Interviewer: This site sets an awkward chemical problem: a greasy helical ridge fringed with arginines, beside a polar loop. How does one small nanobody satisfy all three? The target is a DUF559 domain-containing protein from Paenibacillaceae, possibly one domain of a longer chain. Here are the starting sequences.

Target: MDHRFETAYERMMEKALADSSSERKRRLLEKAQAEKTMLANVWWPAVGHLDDLHPEYEMADFKGGTRFADYAYLPPLPFRLIVEIDGFGPHWRDVSRWKFADDLQRQNHLLIEGWNILRFAFDDINEKPRRCQRSLLMGLAKWGGMLKTGQLALDVYDPFGKKDAV
Starting nanobody: QVQLQESGGGLVQPGGSLRLSCAASGSILFISSMGWYRQAPGKQREQVATIYYPGTTDYADSVKGRFTISRDNAKNTVYLQMNSLKPEDTAVYYCNARFLTVDSELQDSWGQGTQVTVSS

Modelled complex:
Amino acid sequence: MDHRFETAYERMMEKALADSSSERKRRLLEKAQAEKTMLANVWWPAVGHLDDLHPEYEMADFKGGTRFADYAYLPPLPFRLIVEIDGFGPHWRDVSRWKFADDLQRQNHLLIEGWNILRFAFDDINEKPRRCQRSLLMGLAKWGGMLKTGQLALDVYDPFGKKDAV
Amino acid sequence: QVQLQESGGGLVQPGGSLRLSCAASGSILFISSMGWYRQAPGKQREQVATIYYPGTTDYADSVKGRFTISRDNAKNTVYLQMNSLKPEDTAVYYCNARFLTVDSELQDSWGQGTQVTVSS
Repeated sequence: MDHRFETAYERMMEKALADSSSERKRRLLEKAQAEKTMLANVWWPAVGHLDDLHPEYEMADFKGGTRFADYAYLPPLPFRLIVEIDGFGPHWRDVSRWKFADDLQRQNHLLIEGWNILRFAFDDINEKPRRCQRSLLMGLAKWGGMLKTGQLALDVYDPFGKKDAV
Repeated sequence: QVQLQESGGGLVQPGGSLRLSCAASGSILFISSMGWYRQAPGKQREQVATIYYPGTTDYADSVKGRFTISRDNAKNTVYLQMNSLKPEDTAVYYCNARFLTVDSELQDSWGQGTQVTVSS
């Protein structure tokens, strides 16, 4: 495991735990291994740092209650992104048909509220991490509003020089 | 095809400065990082400095405070400003980039390297 990754991960988790509700703290600790695996296999190899990434991001739901996203990415850029890790089998909670329907409505509400969303199957994170990395980078390029065919991404990422259809 | 072209290496005295450039060209959709590595004779290649999307930088401890990585979006170029050079900085310096092509293929590319020699 990359030493720089471990240091960045520890800093991110310390920040997240320091100012968290007790429910968020519980979720951070319960889900730490799966959520760390996504960072190690997908996010870190693709992006190279964990700045502006918020694990178990707490937000209001439509009914005035609280809901959590596995990750929110909130860079100083004109977009925001939810990243979800979807499990299958005994490592994730069993899915009833009611829970499945609720999950779909949750996603619809996030989209209506203006979130961008990426969802990765836990098996893909372990077995096909480069496919996940590709999807992540394509999303970042498009949602940054700077995607430009045939040009260096550093140029197309200029927040003041946005010219391309993405 | 994506091509990385380094320039700016050379011979310099201790305490001097050099500025390396790395220009990227080709069918690039998105670059997630660009950086500099170096390799001295008989040693393993080591990371020197990297700039990551959307702007975070990372430096090897041995060069912190002396080297600065930056980018020029208009020229598709990343720079390494090397100040207070020491004989220990003598190496071949390689540019590296991680990117998506316009065909959405994830690739890593390396330049051919540029020699930096620090001696009296």

Designer: By splitting the work among its loops. In the starting model, the binder's Phe30, in CDR1, rests on the target's Leu137, Leu140 and Ala141. CDR2 covers the target's loop around Gly48, His49 and Asp51, and reaches Leu77. CDR3 places Leu100 against Arg134, Leu137 and Met138, with Arg98 and Leu106 near the target's Arg130 and Gln133. Bear in mind that the structures and the binding outcomes are all calculated; nobody has measured them here.

Interviewer: Start with CDR2, then. Would you expect p.Tyr52His/p.Thr56His to loosen this binder's hold on the target?

Designer: No, the prediction is that it tightens it, by a large margin, so both histidines enter the baseline. Tyr52 hydrogen-bonds to the target's Arg4 and touches Gly48 and His49. His52 keeps the two loop contacts but bonds to the backbone of Val47 instead. His56 keeps Thr56's hydrogen bond to Asp51 and adds packing against it. A plausible reason is that histidine offers both a ring and polar nitrogens to a polar loop. The two changes arrive together, so neither earns the credit alone.

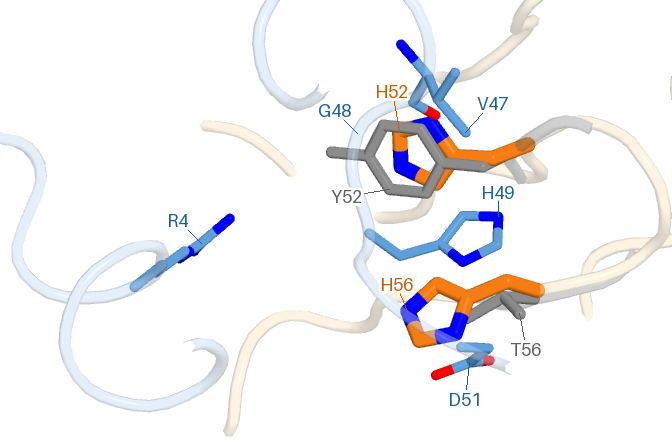
Close-up of p.Tyr52His/p.Thr56His, with the old side chains in gray, the new ones in orange and the target's Arg4, Val47, Gly48, His49 and Asp51 in blue. These views use one predicted model apiece and draw its polar contacts as dashes; the text counts only contacts that most of the models share.

Interviewer: Now CDR1 as well. Would you be so kind as to tell me whether the p.Phe30Arg/p.His56Thr variant binds more tightly or more loosely than the baseline?

Designer: Much more loosely, by prediction, so the baseline stands. The model can't place either new side chain reliably, so there are no new contacts to read. What is at stake is Phe30's packing on the target's Leu137, Leu140 and Ala141, and His56's contacts with His49 and Asp51. Arginine's charge probably suits that greasy patch poorly. Thr56 is also the starting residue, though the pair doesn't separate the two effects.

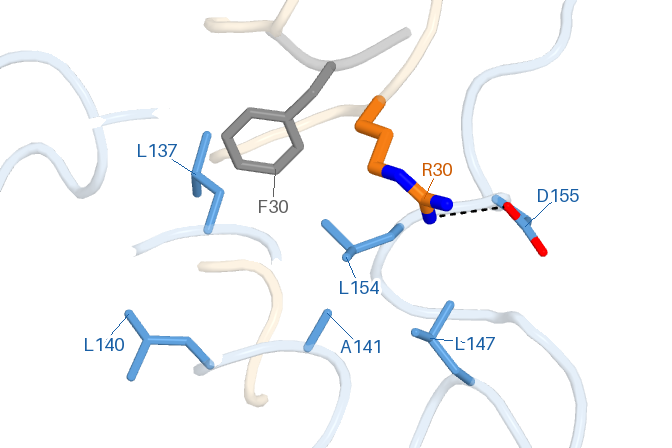
Close-up of p.Phe30Arg beside the target's Leu137, Leu140 and Ala141.

Interviewer: Before I put p.His56Ile/p.Leu100Val on the order sheet, tell me: does it hurt binding to the target?

Designer: Yes, predicted binding suffers, plainly though not drastically, and the baseline stays. Ile56 still touches the target's His49 and Asp51 but loses the hydrogen bond to Asp51. In CDR3, Leu100 spans Arg134, Leu137 and Met138, while Val100 reaches only Leu137. The pose shifts, and Leu106 gains contact with Arg130. Valine's smaller side chain may leave part of the helix uncovered, but the lost hydrogen bond could matter just as much.

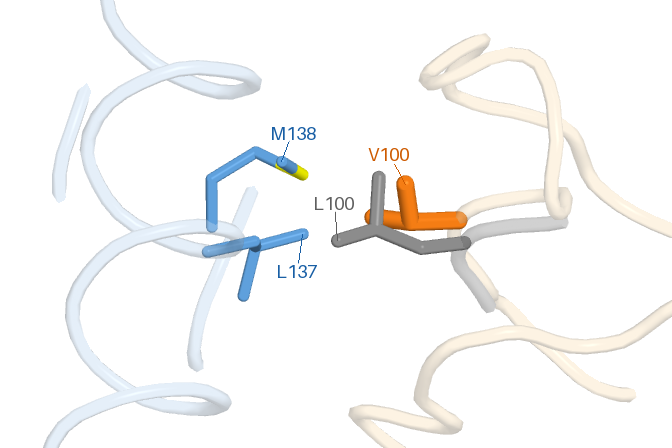
Close-up of p.Leu100Val near the target's Leu137 and Met138, with the old binder laid onto the new pose.

Interviewer: Next, one change in CDR1 and one in CDR2. Would you expect p.Ser32Tyr/p.Pro54Met to loosen the hold?

Designer: Yes, it loosens it greatly in the prediction, and the mutations are dropped. Ser32's side chain hydrogen-bonds to the backbone of the target's Ala46 and touches Leu137. Tyr32 touches both residues but loses that bond. Met54 still meets Leu77, as Pro54 does. Elsewhere, Phe30 loses Leu140, Tyr53 loses Leu77 and Arg98 loses its bond to Pro45's backbone, while Leu106 gains Arg130 and Arg134. The bulk of tyrosine may disturb the neighboring loops, though methionine could contribute.

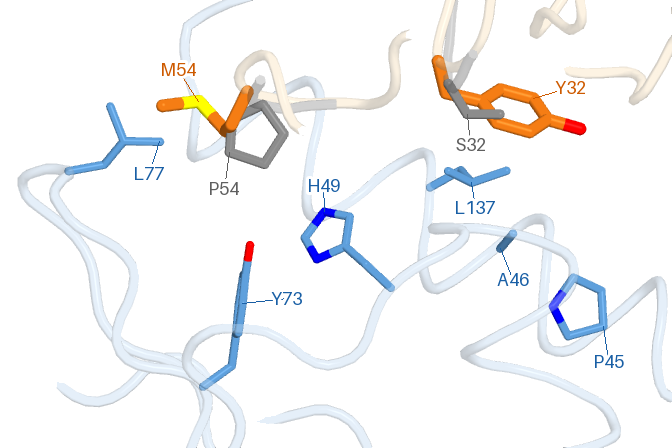
Close-up of p.Ser32Tyr/p.Pro54Met with the target's Pro45, Ala46, His49, Tyr73, Leu77 and Leu137.

Interviewer: And p.His52Ile/p.Leu106Val, in CDR2 and CDR3: more tightly or more loosely than the baseline, if you would be so kind?

Designer: Far more loosely, according to the prediction, so the baseline is unchanged. Neither new residue has a dependable modeled position. Before the change, His52 bonds to Val47's backbone and packs against Gly48 and His49; Leu106 touches Gln133 and makes a backbone hydrogen bond to Arg130. Isoleucine's side chain can't form hydrogen bonds, which is one likely cost. Valine is also smaller than leucine, and the step can't divide the blame.

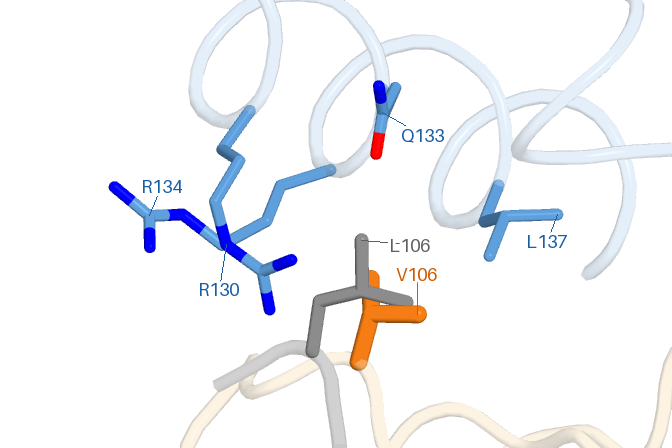
Close-up of p.Leu106Val near the target's Arg130, Gln133, Arg134 and Leu137.

Interviewer: Before p.Phe30Trp/p.Leu100Met goes on the order sheet: does it hurt binding?

Designer: Yes, and severely, the prediction says; the baseline carries on. Both positions serve the helix: Phe30 on Leu137, Leu140 and Ala141, Leu100 on Arg134, Leu137 and Met138. Tryptophan and methionine are both hydrophobic, so polarity doesn't explain the drop. Tryptophan's extra size may be a problem, but the model gives no trustworthy placement for either residue, and so the cause stays open.

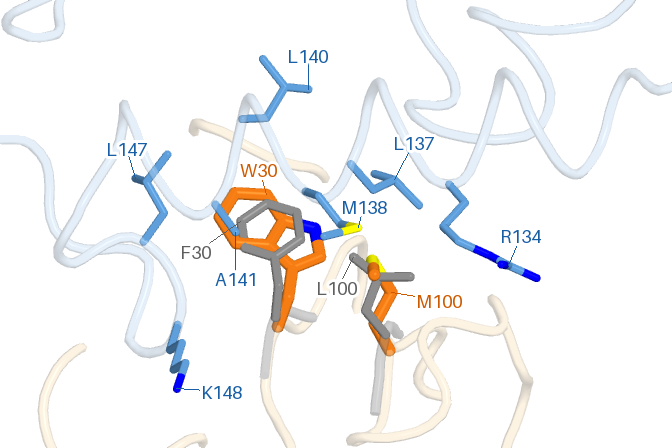
Close-up of p.Phe30Trp/p.Leu100Met around the target's Arg134, Leu137, Met138, Leu140 and Ala141.

Interviewer: Suppose the ring at 30 is smaller. Would you expect p.Phe30Tyr/p.Leu100Met to loosen the hold?

Designer: Yes, again by a large predicted margin, and it isn't kept. Tyr30 holds Leu137 and Ala141 but exchanges Leu140 for Met146. Met100 keeps Arg134 and Leu137 and loses Met138. Ser32 also lets go of Leu137, and Leu106 of Gln133. There are gains: backbone hydrogen bonds from Val102 and Ser104 to the target's Arg134, and a salt bridge from Glu105 to Arg130. Those polar links apparently don't repay the lost hydrophobic contact.

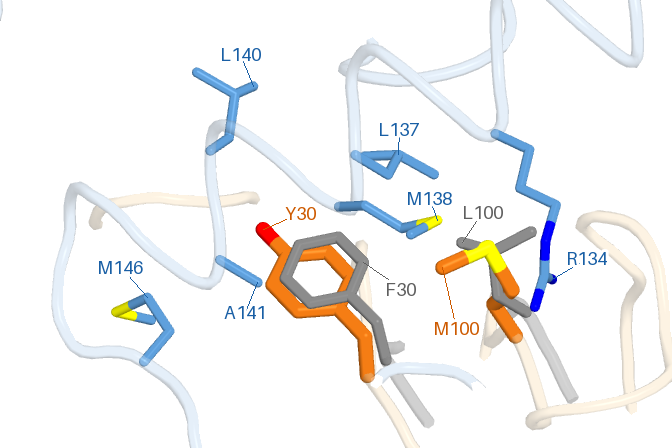
Close-up of p.Phe30Tyr/p.Leu100Met with the target's Arg134, Leu137, Met138, Leu140, Ala141 and Met146.

Interviewer: Would you kindly tell me whether p.Phe30Leu/p.Leu106Tyr binds more tightly or more loosely than the baseline?

Designer: Much more loosely, as predicted, so the baseline holds. Leu30 moves to Arg134, Leu137 and Met138, abandoning Leu140 and Ala141. Tyr106 touches Arg130 and Gln133 and hydrogen-bonds to Gln133, but the backbone bond to Arg130 goes. As the pose shifts, Ser32 loses Leu137, His52 loses Gly48 and His56 loses its packing on Asp51. Some contacts appear too, including Tyr53 with Tyr73. Leucine lacks phenylalanine's broad ring, which may be why it settles elsewhere.

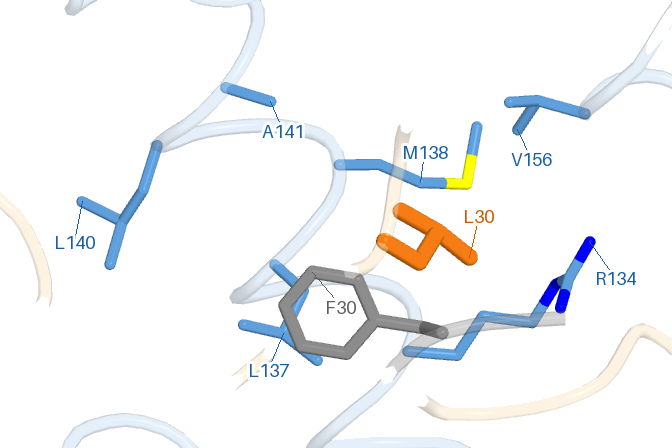
Close-up of p.Phe30Leu near the target's Arg134, Leu137, Met138, Leu140 and Ala141.

Interviewer: A triple now, one in CDR2 and two in CDR3. Before I put p.Tyr53Phe/p.Arg98Tyr/p.Leu100Ile on the order sheet, does it hurt binding?

Designer: No, it is predicted to help, by a plain margin, and all three mutations join the baseline. Phe53 keeps the backbone bond to His49 and the contacts with Leu77 and Leu140, and adds Gly144. Arg98 gives up its bond to Pro45's backbone; Tyr98 touches Ala46 and hydrogen-bonds to Gln133. Ile100 keeps all of Leu100's partners, and Leu106 gains Arg130 and Arg134. Removing a positive charge from an arginine-rich neighborhood may help, but the triple doesn't isolate it.

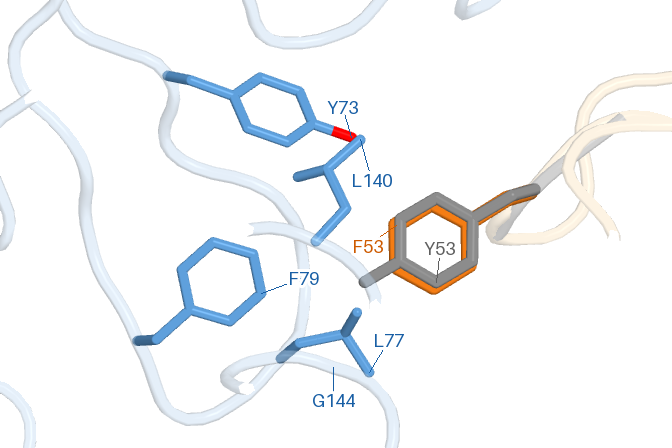
Close-up of p.Tyr53Phe with the target's Tyr73, Leu77, Phe79, Leu140 and Gly144.

Interviewer: With that as the baseline, would you expect p.Tyr59Phe/p.Tyr98Phe to loosen the hold?

Designer: No, the prediction has it tightening further, again plainly, so both phenylalanines are carried forward. Residue 59 makes no steady contact with the target before or after. Phe98 keeps the packing on Ala46 and loses Tyr98's hydrogen bond to Gln133, and the pose shifts a little. That bond therefore looks dispensable here. A less polar residue may simply sit more comfortably beside Ala46, though the contacts alone don't account for the gain.

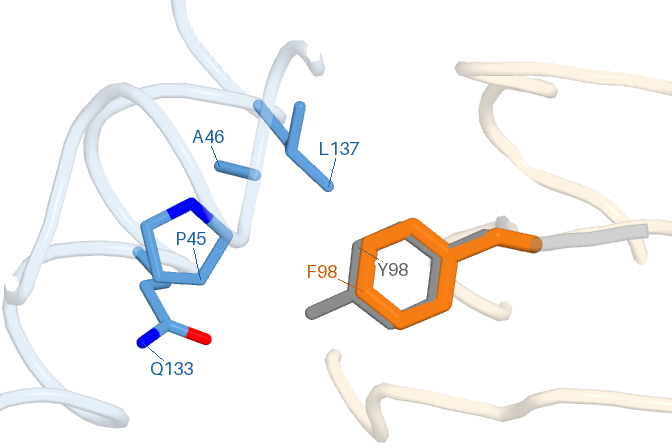
Close-up of p.Tyr98Phe near the target's Pro45, Ala46, Gln133 and Leu137.

Interviewer: Then p.Phe30Gln/p.Phe98Leu. More tightly or more loosely than this new baseline, would you say?

Designer: Far more loosely, on the prediction, and the baseline remains. Gln30 touches only Ala141, losing Leu137 and Leu140. Leu98 still meets Ala46, and Ser104 picks up Met138 as the pose shifts. Polar glutamine is probably a poor replacement for an aromatic ring on this greasy ridge, but the leucine travels with it and may share the cost.

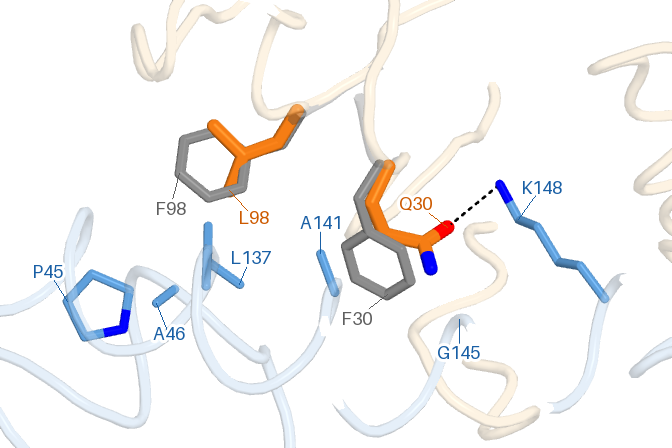
Close-up of p.Phe30Gln/p.Phe98Leu with the target's Pro45, Ala46, Leu137 and Ala141, the old binder laid onto the new pose.

Interviewer: Before p.Ser32Pro/p.Phe98Gln reaches the order sheet: does it hurt binding?

Designer: Yes, predicted binding gets plainly worse, and the pair is set aside. Pro32 keeps Leu137 but loses the hydrogen bond to Ala46's backbone, since its side chain has nothing to form one with. Gln98 makes only faint contact with Pro45, Ala46 and Leu137. Phe30 trades Leu140 for Met146, and Leu106 loses Arg130 and Arg134. Leu29 gains Leu147 and Gln151, without rescuing the prediction.

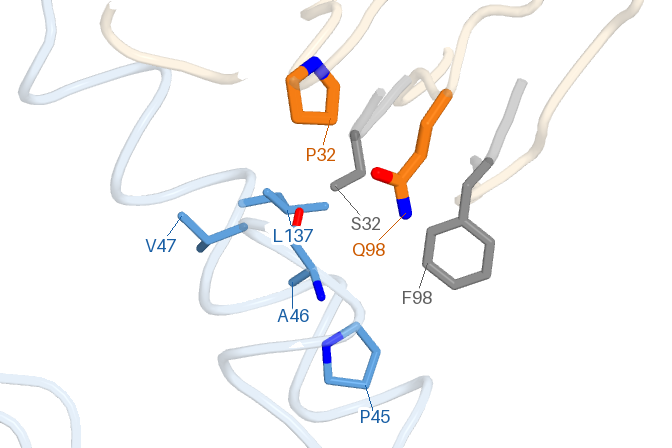
Close-up of p.Ser32Pro/p.Phe98Gln around the target's Pro45, Ala46, Val47 and Leu137.

Interviewer: Would you expect p.Pro54Ala/p.Ser104Gly, in CDR2 and CDR3, to loosen the hold?

Designer: Yes, by a large predicted margin, so neither is kept. Pro54 rests on Leu77; Ala54, being smaller, only grazes Leu77 and Tyr73. Gly104 gains a backbone hydrogen bond to Arg134. The wider losses are Phe53's backbone bond to His49, its contact with Gly144, and Phe30's contact with Leu140. Glycine may also make CDR3 more flexible, so the fault can't be pinned on position 54.

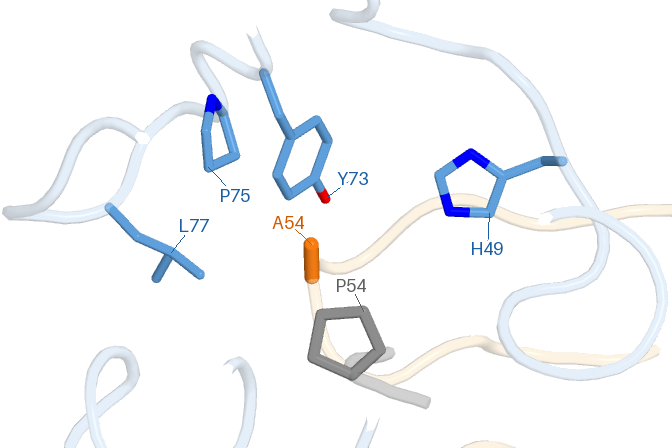
Close-up of p.Pro54Ala with the target's His49, Tyr73, Pro75 and Leu77.

Interviewer: And p.Phe98Ile/p.Ile100Pro, both in CDR3: tighter or looser than the baseline, please?

Designer: Much looser, by prediction; the baseline doesn't move. The model is unsure where either residue goes. Phe98's place on Ala46 and Ile100's on Arg134, Leu137 and Met138 are what the design risks. Proline restricts the backbone, which may not suit this loop, but the aromatic ring at 98 disappears in the same step.

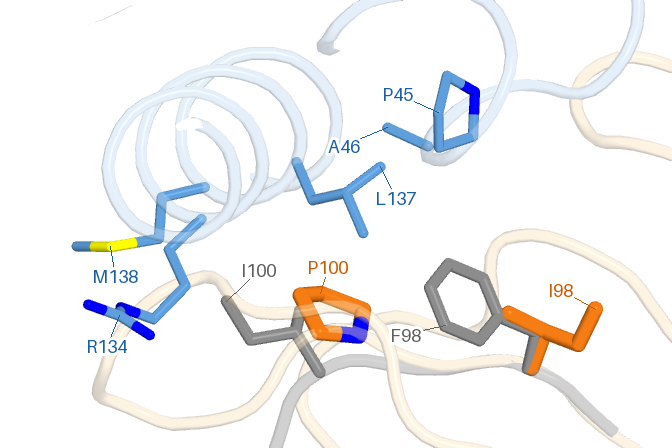
Close-up of p.Phe98Ile/p.Ile100Pro with the target's Pro45, Ala46, Arg134, Leu137 and Met138, the variant laid onto the earlier pose.

Interviewer: Before I order p.Ser32Trp/p.Ile100Trp, does it hurt binding?

Designer: Yes, badly, the prediction says, and the baseline stays. Ser32 is a small residue bonded to Ala46's backbone, and Ile100 a medium-sized one against the helix. Two tryptophans are probably too large for those places. Their modeled positions are unreliable, so that remains an inference from size.

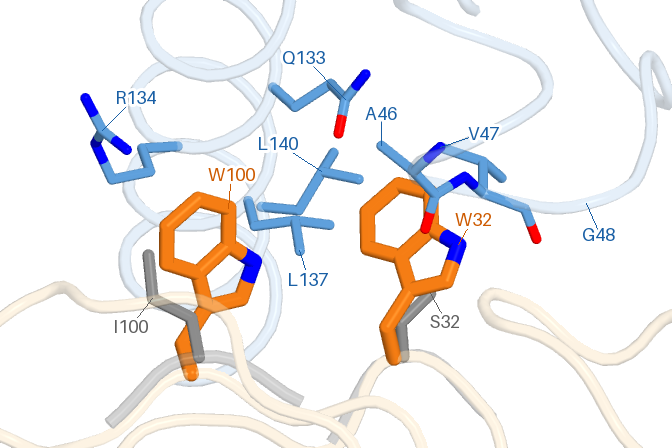
Close-up of p.Ser32Trp/p.Ile100Trp with the target's Ala46, Val47, Gly48, Gln133, Arg134, Leu137 and Leu140, the variant laid onto the earlier pose.

Interviewer: Would you expect p.Phe53Ala/p.Pro54Ser/p.Phe98Tyr to loosen the hold?

Designer: Yes, greatly, in the prediction, and it is not adopted. Ala53 has no steady target contact, where Phe53 covers Leu77, Leu140 and Gly144 and bonds through its backbone to His49. Ser54 merely brushes His49. Tyr98 bonds to Gln133 and touches Arg130, but the whole pose is different. Since Tyr98 sits in an earlier baseline, the CDR2 changes look the likelier cause, with alanine removing a whole ring.

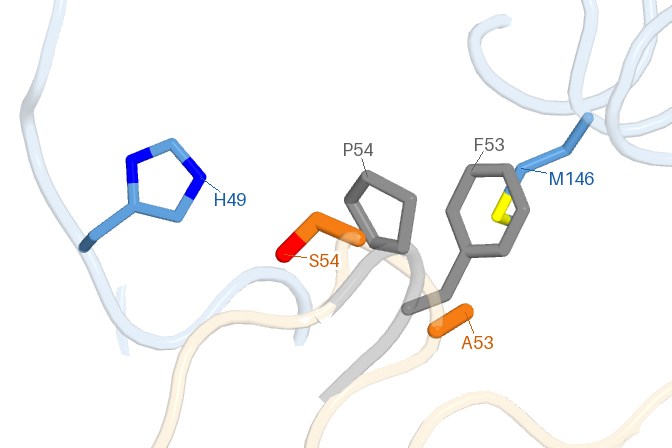
Close-up of p.Phe53Ala/p.Pro54Ser with the target's His49 and Met146, the old binder laid onto the new pose.

Interviewer: Then p.Phe30Met/p.His52Val/p.Ile100Tyr, one in each loop. Tighter or looser than the baseline?

Designer: Much looser, as predicted, and the baseline stands. None of the three has a settled modeled position. Together they put at risk Phe30's helix contacts, His52's bond to Val47's backbone and Ile100's packing. Valine's side chain can't hydrogen-bond, which is one probable loss, but three changes at once hide their separate shares.

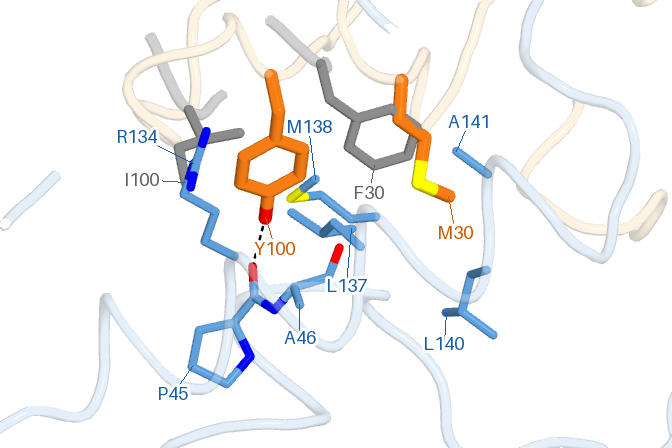
Close-up of p.Phe30Met/p.Ile100Tyr with the target's Pro45, Ala46, Arg134, Leu137, Met138, Leu140 and Ala141.

Interviewer: So which design comes out on top?

Designer: The one carrying p.Tyr52His/p.Tyr53Phe/p.Thr56His/p.Tyr59Phe/p.Arg98Phe/p.Leu100Ile, with predicted binding far better than the start's.

Final nanobody: QVQLQESGGGLVQPGGSLRLSCAASGSILFISSMGWYRQAPGKQREQVATIHFPGHTDFADSVKGRFTISRDNAKNTVYLQMNSLKPEDTAVYYCNAFFITVDSELQDSWGQGTQVTVSS

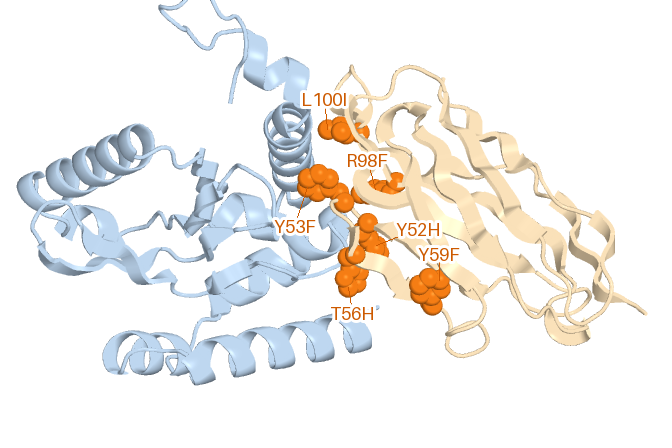
The whole final complex, with the target in pale blue, the binder in pale orange and the side chains that differ from the start as orange spheres.

Interviewer: What does this target want from a binder?

Designer: The predictions favor a hydrophobic core with a few well-placed polar contacts. At 30, keep phenylalanine against Leu137, Leu140 and Ala141: all six replacements fall in far weaker designs, though always with a partner mutation. At 100, use isoleucine or leucine; smaller, larger or more rigid choices appear only in losing combinations. Position 53 suits an aromatic ring, and 98 does best as phenylalanine, with tyrosine also workable.

For the polar loop, the predictions favor histidine at 52 and 56, and a small serine at 32 that bonds to Ala46's backbone. Keep Pro54 near Leu77 and Leu106 near Arg130, Gln133 and Arg134; every tested change at either place sits in a far weaker design.

Avoid charge or polarity on the greasy ridge, oversized residues at 32 and 100, and trading hydrophobic cover for extra polar links. Most of these mutations travel in groups, so treat each position's lesson as a lead, and single changes as the way to test it.